Mutating a nanobody against a RelE/ParE family toxin

The target is a type II toxin-antitoxin system RelE/ParE family toxin from Mucilaginibacter.

Target sequence: MKFEIVFSDAAHETFTAIQSQILDKWGKKSVIKFEKRVLKILEIISVSPFIYEAANINVNVRKASVHKNCSCFYKIGETSITVLFFWDNRQEPM

Starting nanobody, numbered sequentially along the chain: DVQLVESGGGSVQAGGSLRLSCAASGRTSDIFFVAWFRQAPGKEREFVVAILWNGGSTSYADSVKGRFTISVDNAKDTVYLQMNSLKPEDTAVYYCAAISVGYRPDSVLTYWGLGTQVTVSS

The predicted pose of the binder on its target:
Amino acid sequence: MKFEIVFSDAAHETFTAIQSQILDKWGKKSVIKFEKRVLKILEIISVSPFIYEAANINVNVRKASVHKNCSCFYKIGETSITVLFFWDNRQEPM
Amino acid sequence: DVQLVESGGGSVQAGGSLRLSCAASGRTSDIFFVAWFRQAPGKEREFVVAILWNGGSTSYADSVKGRFTISVDNAKDTVYLQMNSLKPEDTAVYYCAAISVGYRPDSVLTYWGLGTQVTVSS
């Protein structure tokens, strides 16, 4: 079974913010790397949603590492997965 | 439902400080994150900072690191944004957002405040 991926408003805003920051600091090649990492994570969670560590098991929220110091929080629903937020504390380029 | 009310905006000279508040009411126990976003005239809305509602962990945009500090007072269900060393490029409408996550499978909701204006003059 493959879950549909849906972005919350906050997920859209934080994803766009991280893309812009990477572009400004490190250029387009680094943005493409970031985007590819995110796509890979989304594909993994769409087929194996419980693979990453729990952030709050009571409400089925999990945390996937996109990069060292950059995380993707998501909630597992019945047929869809909602990406909640991209959490970024990056000190180094992608 | 969650209601968010921002306050504390205003006008200051560069180098000054402001403290924004985001008071949450309603089903505040379901809140997972609170974040501040801002939008300057003619620009896209941008992320400023976020805090886990119950954990104190934070994430800051690079442009505000070291100048802005976010905190939460769970006794008052209020999030604060202390903004120091303000620059003209910090001029924007600042929006508070709360991401609530419930027990039901597809129960993710994002709540937005109406925004508060911050103006920093040279």

Every structure and every effect on binding described here is computed, with nothing measured in the laboratory.

Round 1 mutates Ser59 to Lys in the binder's CDR2, and predicted binding is reduced. Serine rests against the target's Trp87 and forms a hydrogen bond to the backbone of its Asp88. Lysine keeps the tryptophan contact but loses the bond, probably because its polar tip sits too far out. The starting design remains the running best.

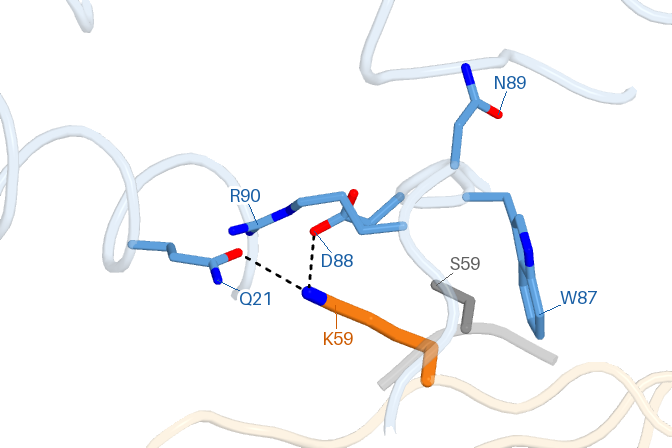
Ser59 to Lys near the target's Trp87 and Asp88, with the old side chain in gray, the new one in orange and target residues in blue. These views use one predicted model apiece and draw its polar contacts as dashes; only those that persist from model to model count as bonds in the text.

Round 2 changes Ser57 to Gly, also in CDR2, and the design ranks higher. Both residues only graze the target's Trp87, and the binder's Ala50 loses its packing against that ring, so the contacts do not explain the gain. Glycine may let the loop bend more comfortably. This design becomes the running best.

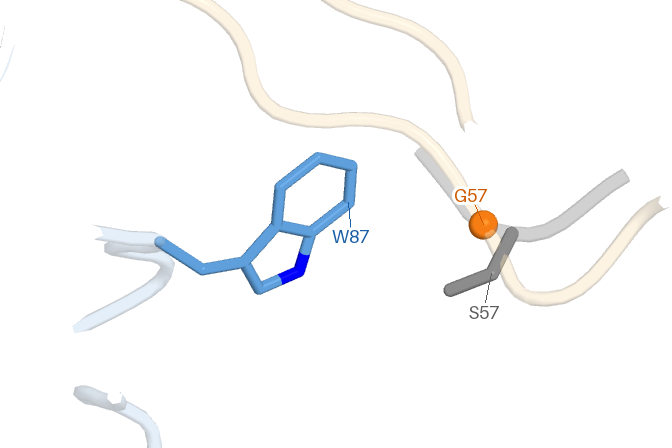
Ser57 to Gly beside the target's Trp87.

Round 3 combines Phe32 to Val and Phe33 to Ile in CDR1, and computed binding goes down sharply. In the running best, Phe32 lies against the target's Val61, Phe73 and Phe85, and Phe33 against its Phe85 and Trp87. The variant has no reliable placement on the target. Shrinking both rings may leave this hydrophobic patch poorly covered, though the pair cannot show which mutation matters. Both are dropped.

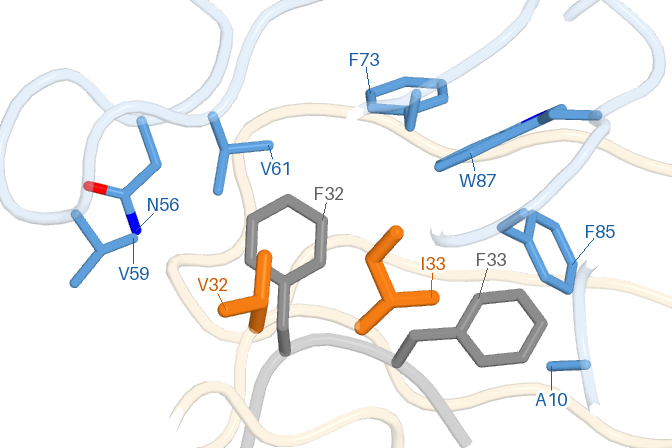
Phe32 to Val and Phe33 to Ile, with the target's Val61, Phe73, Phe85 and Trp87.

In round 4, two CDR3 mutations, Gly102 to Leu and Val108 to Glu, give a design that ranks far lower. Gly102 had bonded through its backbone to the target's Lys75, while Val108 touched the target's Lys75, Thr82 and Leu84. No dependable binding pose remains. Leucine could restrict the loop, or glutamate could be costly beside nonpolar atoms, and neither is kept.

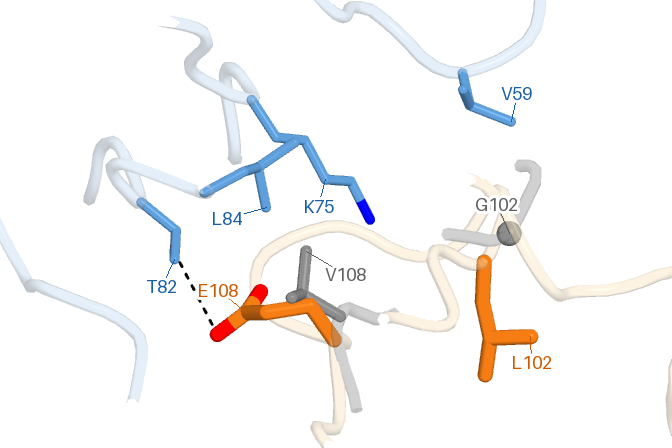
Gly102 to Leu and Val108 to Glu, with the target's Val59, Lys75, Thr82 and Leu84.

Round 5 pairs Ile51 to Val in CDR2 with Pro105 to Leu in CDR3, and the result is far inferior by the score. Position 51 only brushes the target's Trp87 either way. Proline sits against the target's Gly77 and Glu78, which leucine hardly reaches, although the binder's Thr110 gains contact with the target's Asp9. Losing the proline is a plausible cause, but it is not tested alone here. The running best stands.

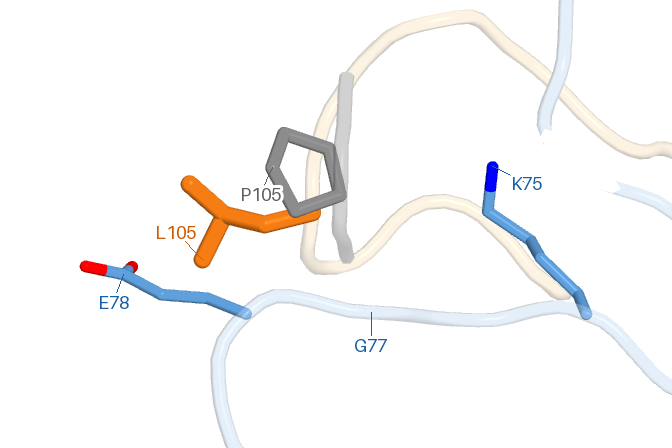
Pro105 to Leu, with the target's Lys75, Gly77 and Glu78.

Round 6 changes Ala50 to Phe in CDR2, and predicted binding is greatly reduced. Alanine makes only a glancing contact with the target's Trp87, and with phenylalanine the complex can no longer be modelled with confidence. A light contact need not mean spare room, and the ring probably crowds this part of the interface. Alanine stays.

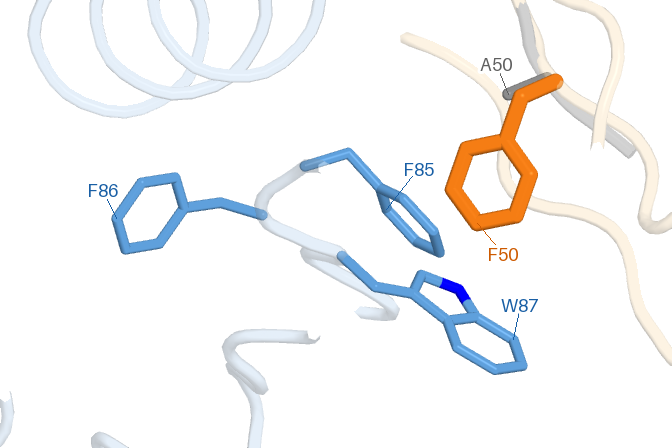
Ala50 to Phe, with the target's Phe85, Phe86 and Trp87.

Round 7 tries Pro105 to Tyr by itself, and the design ranks lower. Tyrosine keeps the contacts with the target's Gly77 and Glu78 and adds a hydrogen bond to its Thr79. Elsewhere, the binder's Thr110 meets the target's Asp9, while the binder's Asp62 stops packing against the target's Gln21. Proline may contribute a backbone rigidity that an extra bond cannot replace, and it is retained.

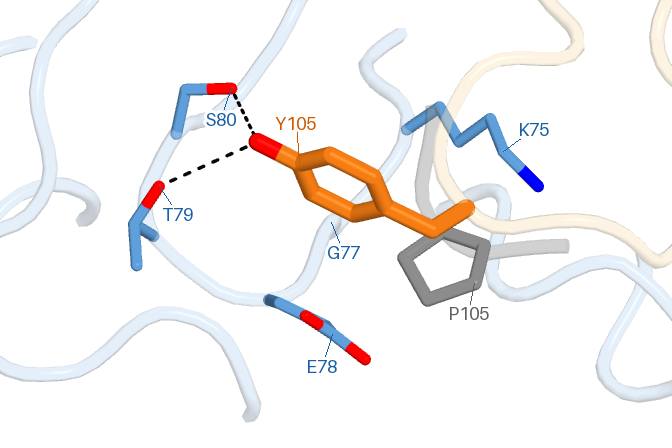
Pro105 to Tyr, with the target's Gly77, Glu78 and Thr79.

Round 8 makes Val101 to His and Tyr103 to Asn in CDR3, and computed binding goes down steeply. Valine had nestled among the target's Val59, Val61, Lys75 and Leu84, and tyrosine lay along its Asn58 and Val59. The variant's position on the target is uncertain. Making both residues more polar probably suits this largely nonpolar surface poorly, and the pair is discarded.

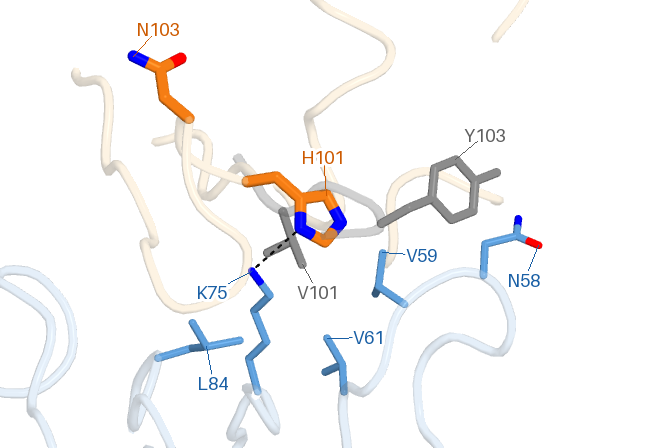
Val101 to His and Tyr103 to Asn, with the target's Asn58, Val59, Val61, Lys75 and Leu84.

With Leu52 to Trp in CDR2 and Val101 to Gln in CDR3, round 9 ranks far lower. Leu52 had fitted against the target's Phe85 and Trp87, and Val101 against the patch around the target's Val61 and Leu84. Again no trustworthy pose emerges. Tryptophan may be too bulky, or glutamine too polar, which would agree with round 8. Neither mutation goes forward.

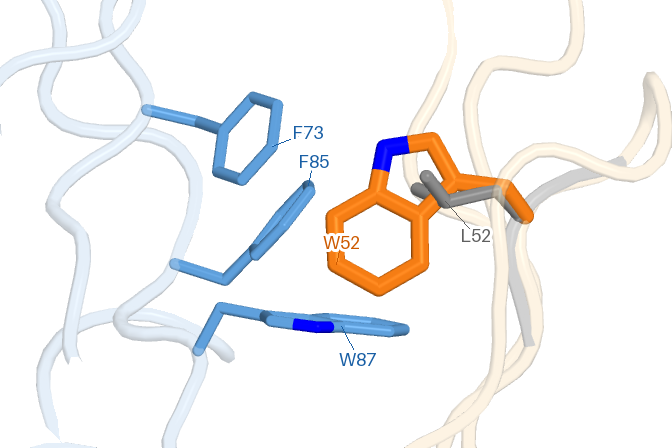
Leu52 to Trp, laid onto the earlier design's pose, with the target's Phe73, Phe85 and Trp87.

Round 10 introduces Tyr103 to Trp and Val108 to Gln, and the design is much inferior by the score. Neither new residue holds a stable contact with the target. The binder's Arg104 also loses its backbone bond to the target's Lys75, and its Pro105 leaves the target's Gly77 and Glu78. This stretch of CDR3 appears to pull away as a unit, with either mutation a possible cause. The running best is unchanged.

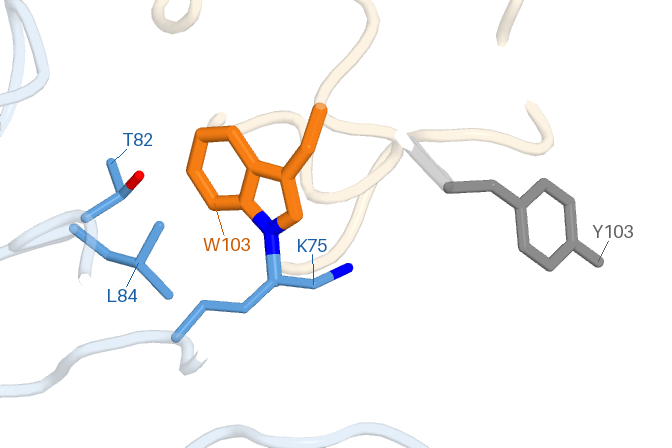
Tyr103 to Trp, with the old binder laid onto the new pose and the target's Lys75, Thr82 and Leu84 drawn.

Round 11 joins Phe32 to Ile in CDR1 with Ser107 to Asn in CDR3, and predicted binding is strongly reduced. The variant lacks a credible docked structure. Ser107 had only skimmed the target's Lys75, whereas Phe32 covered its Val61, Phe73 and Phe85. Together with round 3, this suggests that position 32 needs its ring, although it is changed with a partner both times. Both mutations are set aside.

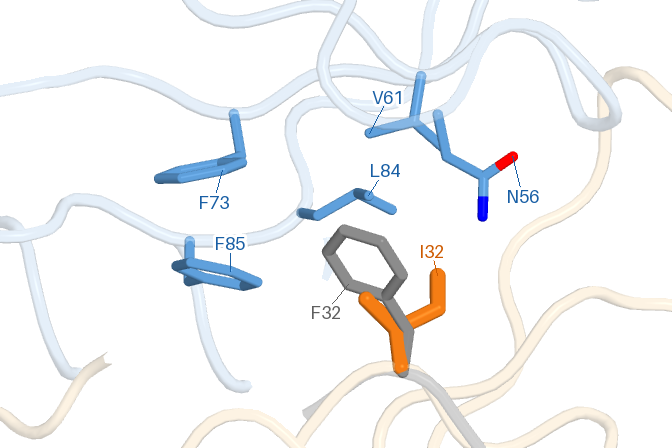
Phe32 to Ile, laid onto the earlier design's pose, with the target's Val61, Phe73 and Phe85.

Round 12 changes Val108 to His, and predicted binding is essentially unchanged. Histidine gives up valine's contacts with the target's Lys75 and Leu84, but stays against its Thr82 and forms a hydrogen bond to it. The exchange seems about even, so polarity at this position does not by itself explain rounds 4 and 10. The running best keeps valine.

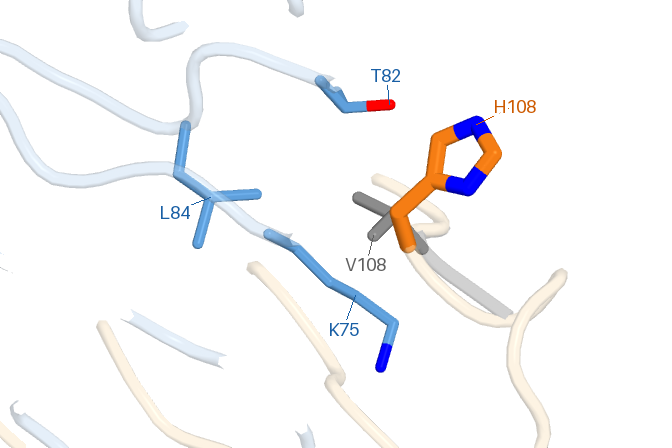
Val108 to His, with the target's Lys75, Thr82 and Leu84.

Round 13 combines Gly57 to Arg in CDR2 with Ile99 to Val in CDR3, and computed binding goes down. Arginine forms a salt bridge with the target's Glu92, but the shorter valine scarcely reaches the target's Ala10 and Leu84, which isoleucine had packed against. The binder gains contacts through Ala50, Lys65 and Thr110, while its Phe33, Leu52 and Asp62 lose interactions with the target's Trp87, Phe85 and Gln21, respectively. An exposed salt bridge may be poor compensation for looser hydrophobic packing. The pair is not kept.

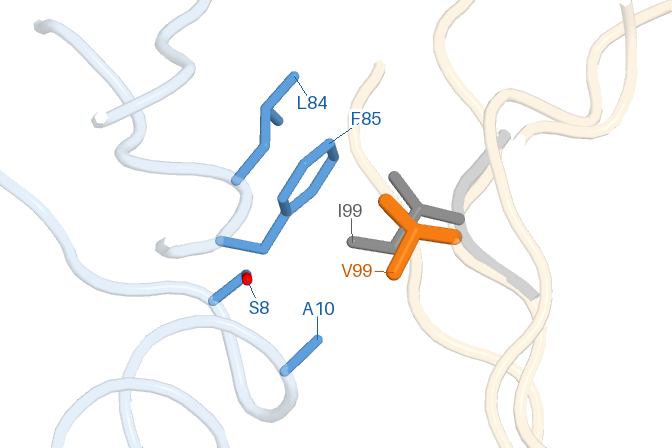
Ile99 to Val, with the target's Ala10, Leu84 and Phe85.

Pro105 to Ser, in round 14, ranks lower. Serine lets go of the target's Gly77 and Glu78 and only grazes its Lys75, though the binder's Asp106 now touches the target's Glu78 and bonds to its backbone. Since a large and a small replacement each lose ground alone, proline's particular shape probably matters here. It stays in the running best.

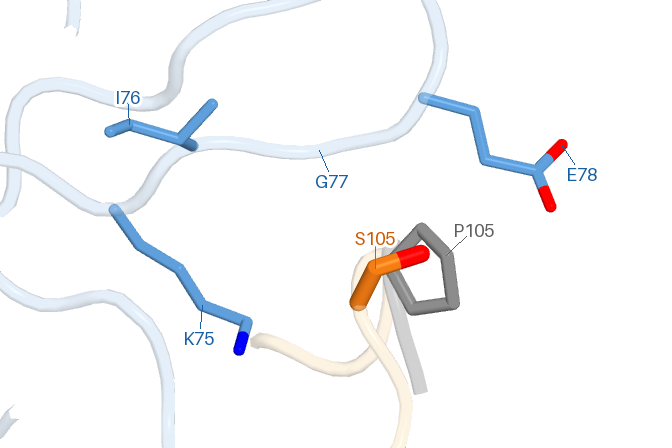
Pro105 to Ser, with the target's Lys75, Gly77 and Glu78.

Round 15 reverts Gly57 to Ser and adds Arg104 to Ser in CDR3, and the design ranks far lower. Position 57 still just brushes the target's Trp87, while position 104 loses its backbone bond to the target's Lys75. The binder's Phe33, Phe47 and Leu52 also lose contact with the target's Trp87, Ala17 and Phe85, respectively. Undoing round 2 likely explains part of the drop, and removing arginine may add to it by altering the loop. Neither change is retained.

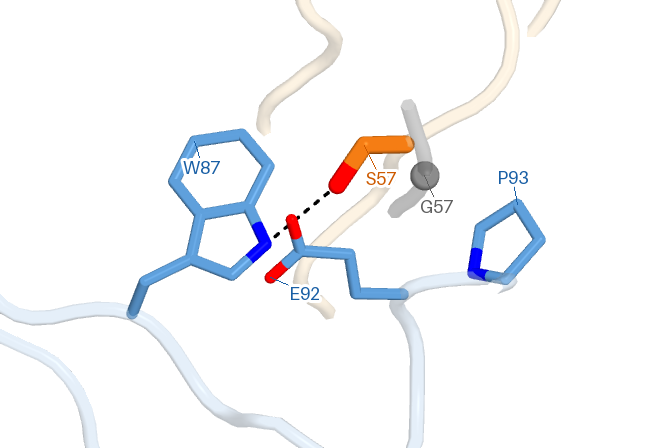
Gly57 to Ser, with the target's Trp87, Glu92 and Pro93.

Round 16 makes Ile99 to His and Pro105 to Arg in CDR3, and predicted binding is heavily reduced. Isoleucine had rested on the target's Ala10 and Leu84, and proline on its Gly77 and Glu78. The variant cannot be placed with any certainty. Losing a hydrophobic contact and a backbone restraint together may be too disruptive, even with an acidic target residue near the arginine. The running best holds.

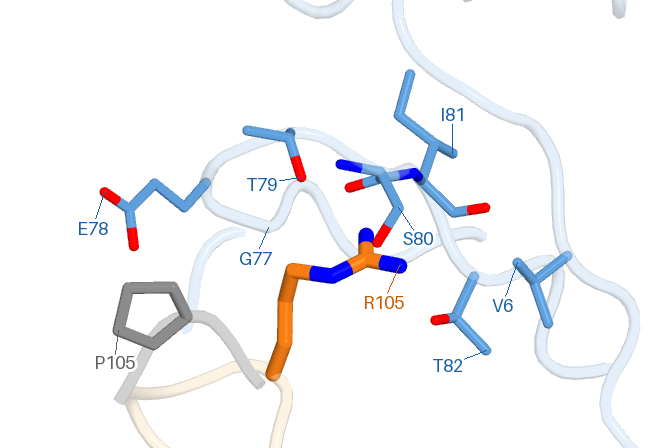
Pro105 to Arg, laid onto the earlier design's pose, with the target's Gly77, Glu78 and Thr79.

Round 17 pairs Ser29 to Phe with Phe33 to Ile in CDR1, and predicted binding is improved. Position 29 has no lasting target contact before or after. Ile33 keeps the contacts with the target's Phe85 and Trp87 and also reaches its Phe73. The binder's Ala35, Phe47 and Ala50 now meet the target's Phe85, while its Phe32 and Leu52 move off that ring and its Arg104 loses the bond to the target's Lys75.

The smaller isoleucine may let the target's Phe85 settle further in, although an indirect effect of Phe29 cannot be excluded. Ile33 was also present in round 3, which strengthens the suspicion that losing Phe32 caused that drop. Both mutations enter the new running best.

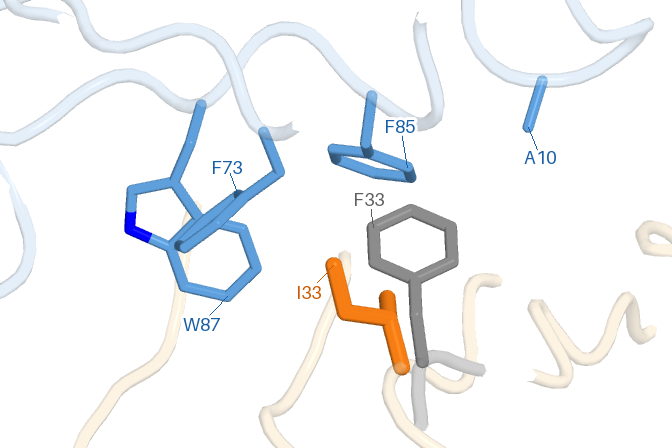
Phe33 to Ile, with the target's Phe73, Phe85 and Trp87.

Round 18 changes Ile33 to Pro in CDR1 and Thr110 to Glu in CDR3, and computed binding goes down markedly. Proline keeps the target's Phe85 but loses its Phe73 and Trp87. The binder's Ala35, Phe47 and Ala50 also leave that Phe85, although its Phe32, Arg104 and Pro105 regain contacts. Threonine had touched only the target's Asp9, whereas glutamate also meets its Ser8 and bonds to the backbone of its Asp9 and Ala10, at the price of lying near the negative charge of Asp9. Either poorer packing or repulsion could be responsible, and the pair is dropped.

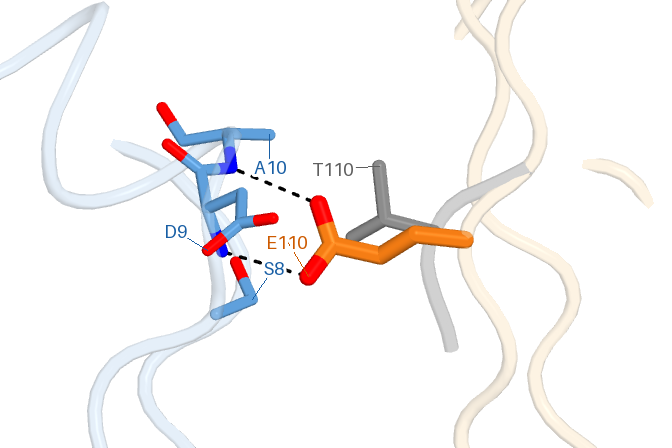
Thr110 to Glu, with the target's Ser8, Asp9 and Ala10.

Round 19 combines Leu109 to Ala with Thr110 to Glu in CDR3, and the design is superior by the score. Alanine gives up leucine's contacts with the target's Thr82 and Leu84. Glu110 makes the same contacts as in round 18, probably capping the start of a target helix, where backbone NH groups welcome a carboxylate. The binder's Gly102 and Arg104 gain backbone bonds to the target's Asn58 and Lys75, respectively, and its Phe37 reaches the target's Ala10. Meanwhile the binder's Ile99 leaves that alanine, and its Val101 leaves the target's Val59.

The two mutations cannot be credited separately, but the result points to Pro33 as the likelier problem in round 18. Both are carried forward.

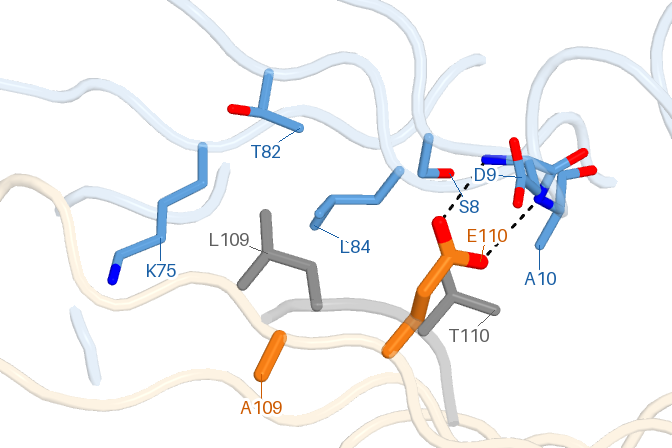
Leu109 to Ala and Thr110 to Glu, with the target's Ser8, Asp9, Ala10, Thr82 and Leu84.

The round 19 design is the best overall and ranks far higher than the start, with a confidently predicted interface. It carries Ser29 to Phe, Phe33 to Ile, Ser57 to Gly, Leu109 to Ala and Thr110 to Glu.

Final sequence: DVQLVESGGGSVQAGGSLRLSCAASGRTFDIFIVAWFRQAPGKEREFVVAILWNGGGTSYADSVKGRFTISVDNAKDTVYLQMNSLKPEDTAVYYCAAISVGYRPDSVAEYWGLGTQVTVSS

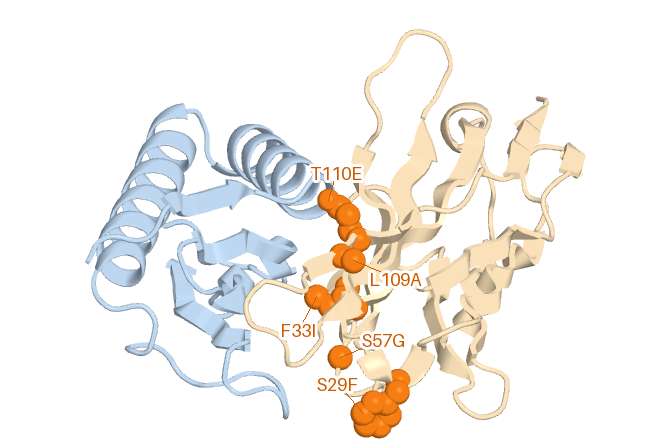
The final complex, with the target in pale blue, the binder in pale orange and side chains that differ from the start as orange spheres.

The predictions favor a binder that closely fits the target's hydrophobic strand residues Val61, Phe73, Leu84, Phe85 and Trp87. On the binder, that means an aromatic ring at 32, aliphatic side chains at 33, 52, 99 and 101, and a small residue at 50. The binder's framework covers the target helix, with Phe37 and Phe47 packing along it and Arg45 and Asp62 forming salt bridges with the target's Glu13 and Lys25, though these positions were not varied.

Around that core, the predictions favor binder residues that shape the loops or bond to the target's backbone: glycine at 57, serine at 59, proline at 105 and, alongside alanine at 109, glutamate at 110. They also favor retaining the binder's Gly102, Tyr103 and Arg104 beside the target's Asn58 and Lys75, while position 108 tolerates either valine or histidine. The clearest things to avoid are a large ring at 50, lysine at 59 and replacing Pro105. Paired mutations also caution against shrinking Phe32, putting proline at 33 or making 99 and 101 polar, and an added hydrogen bond or salt bridge is no assurance of better predicted binding.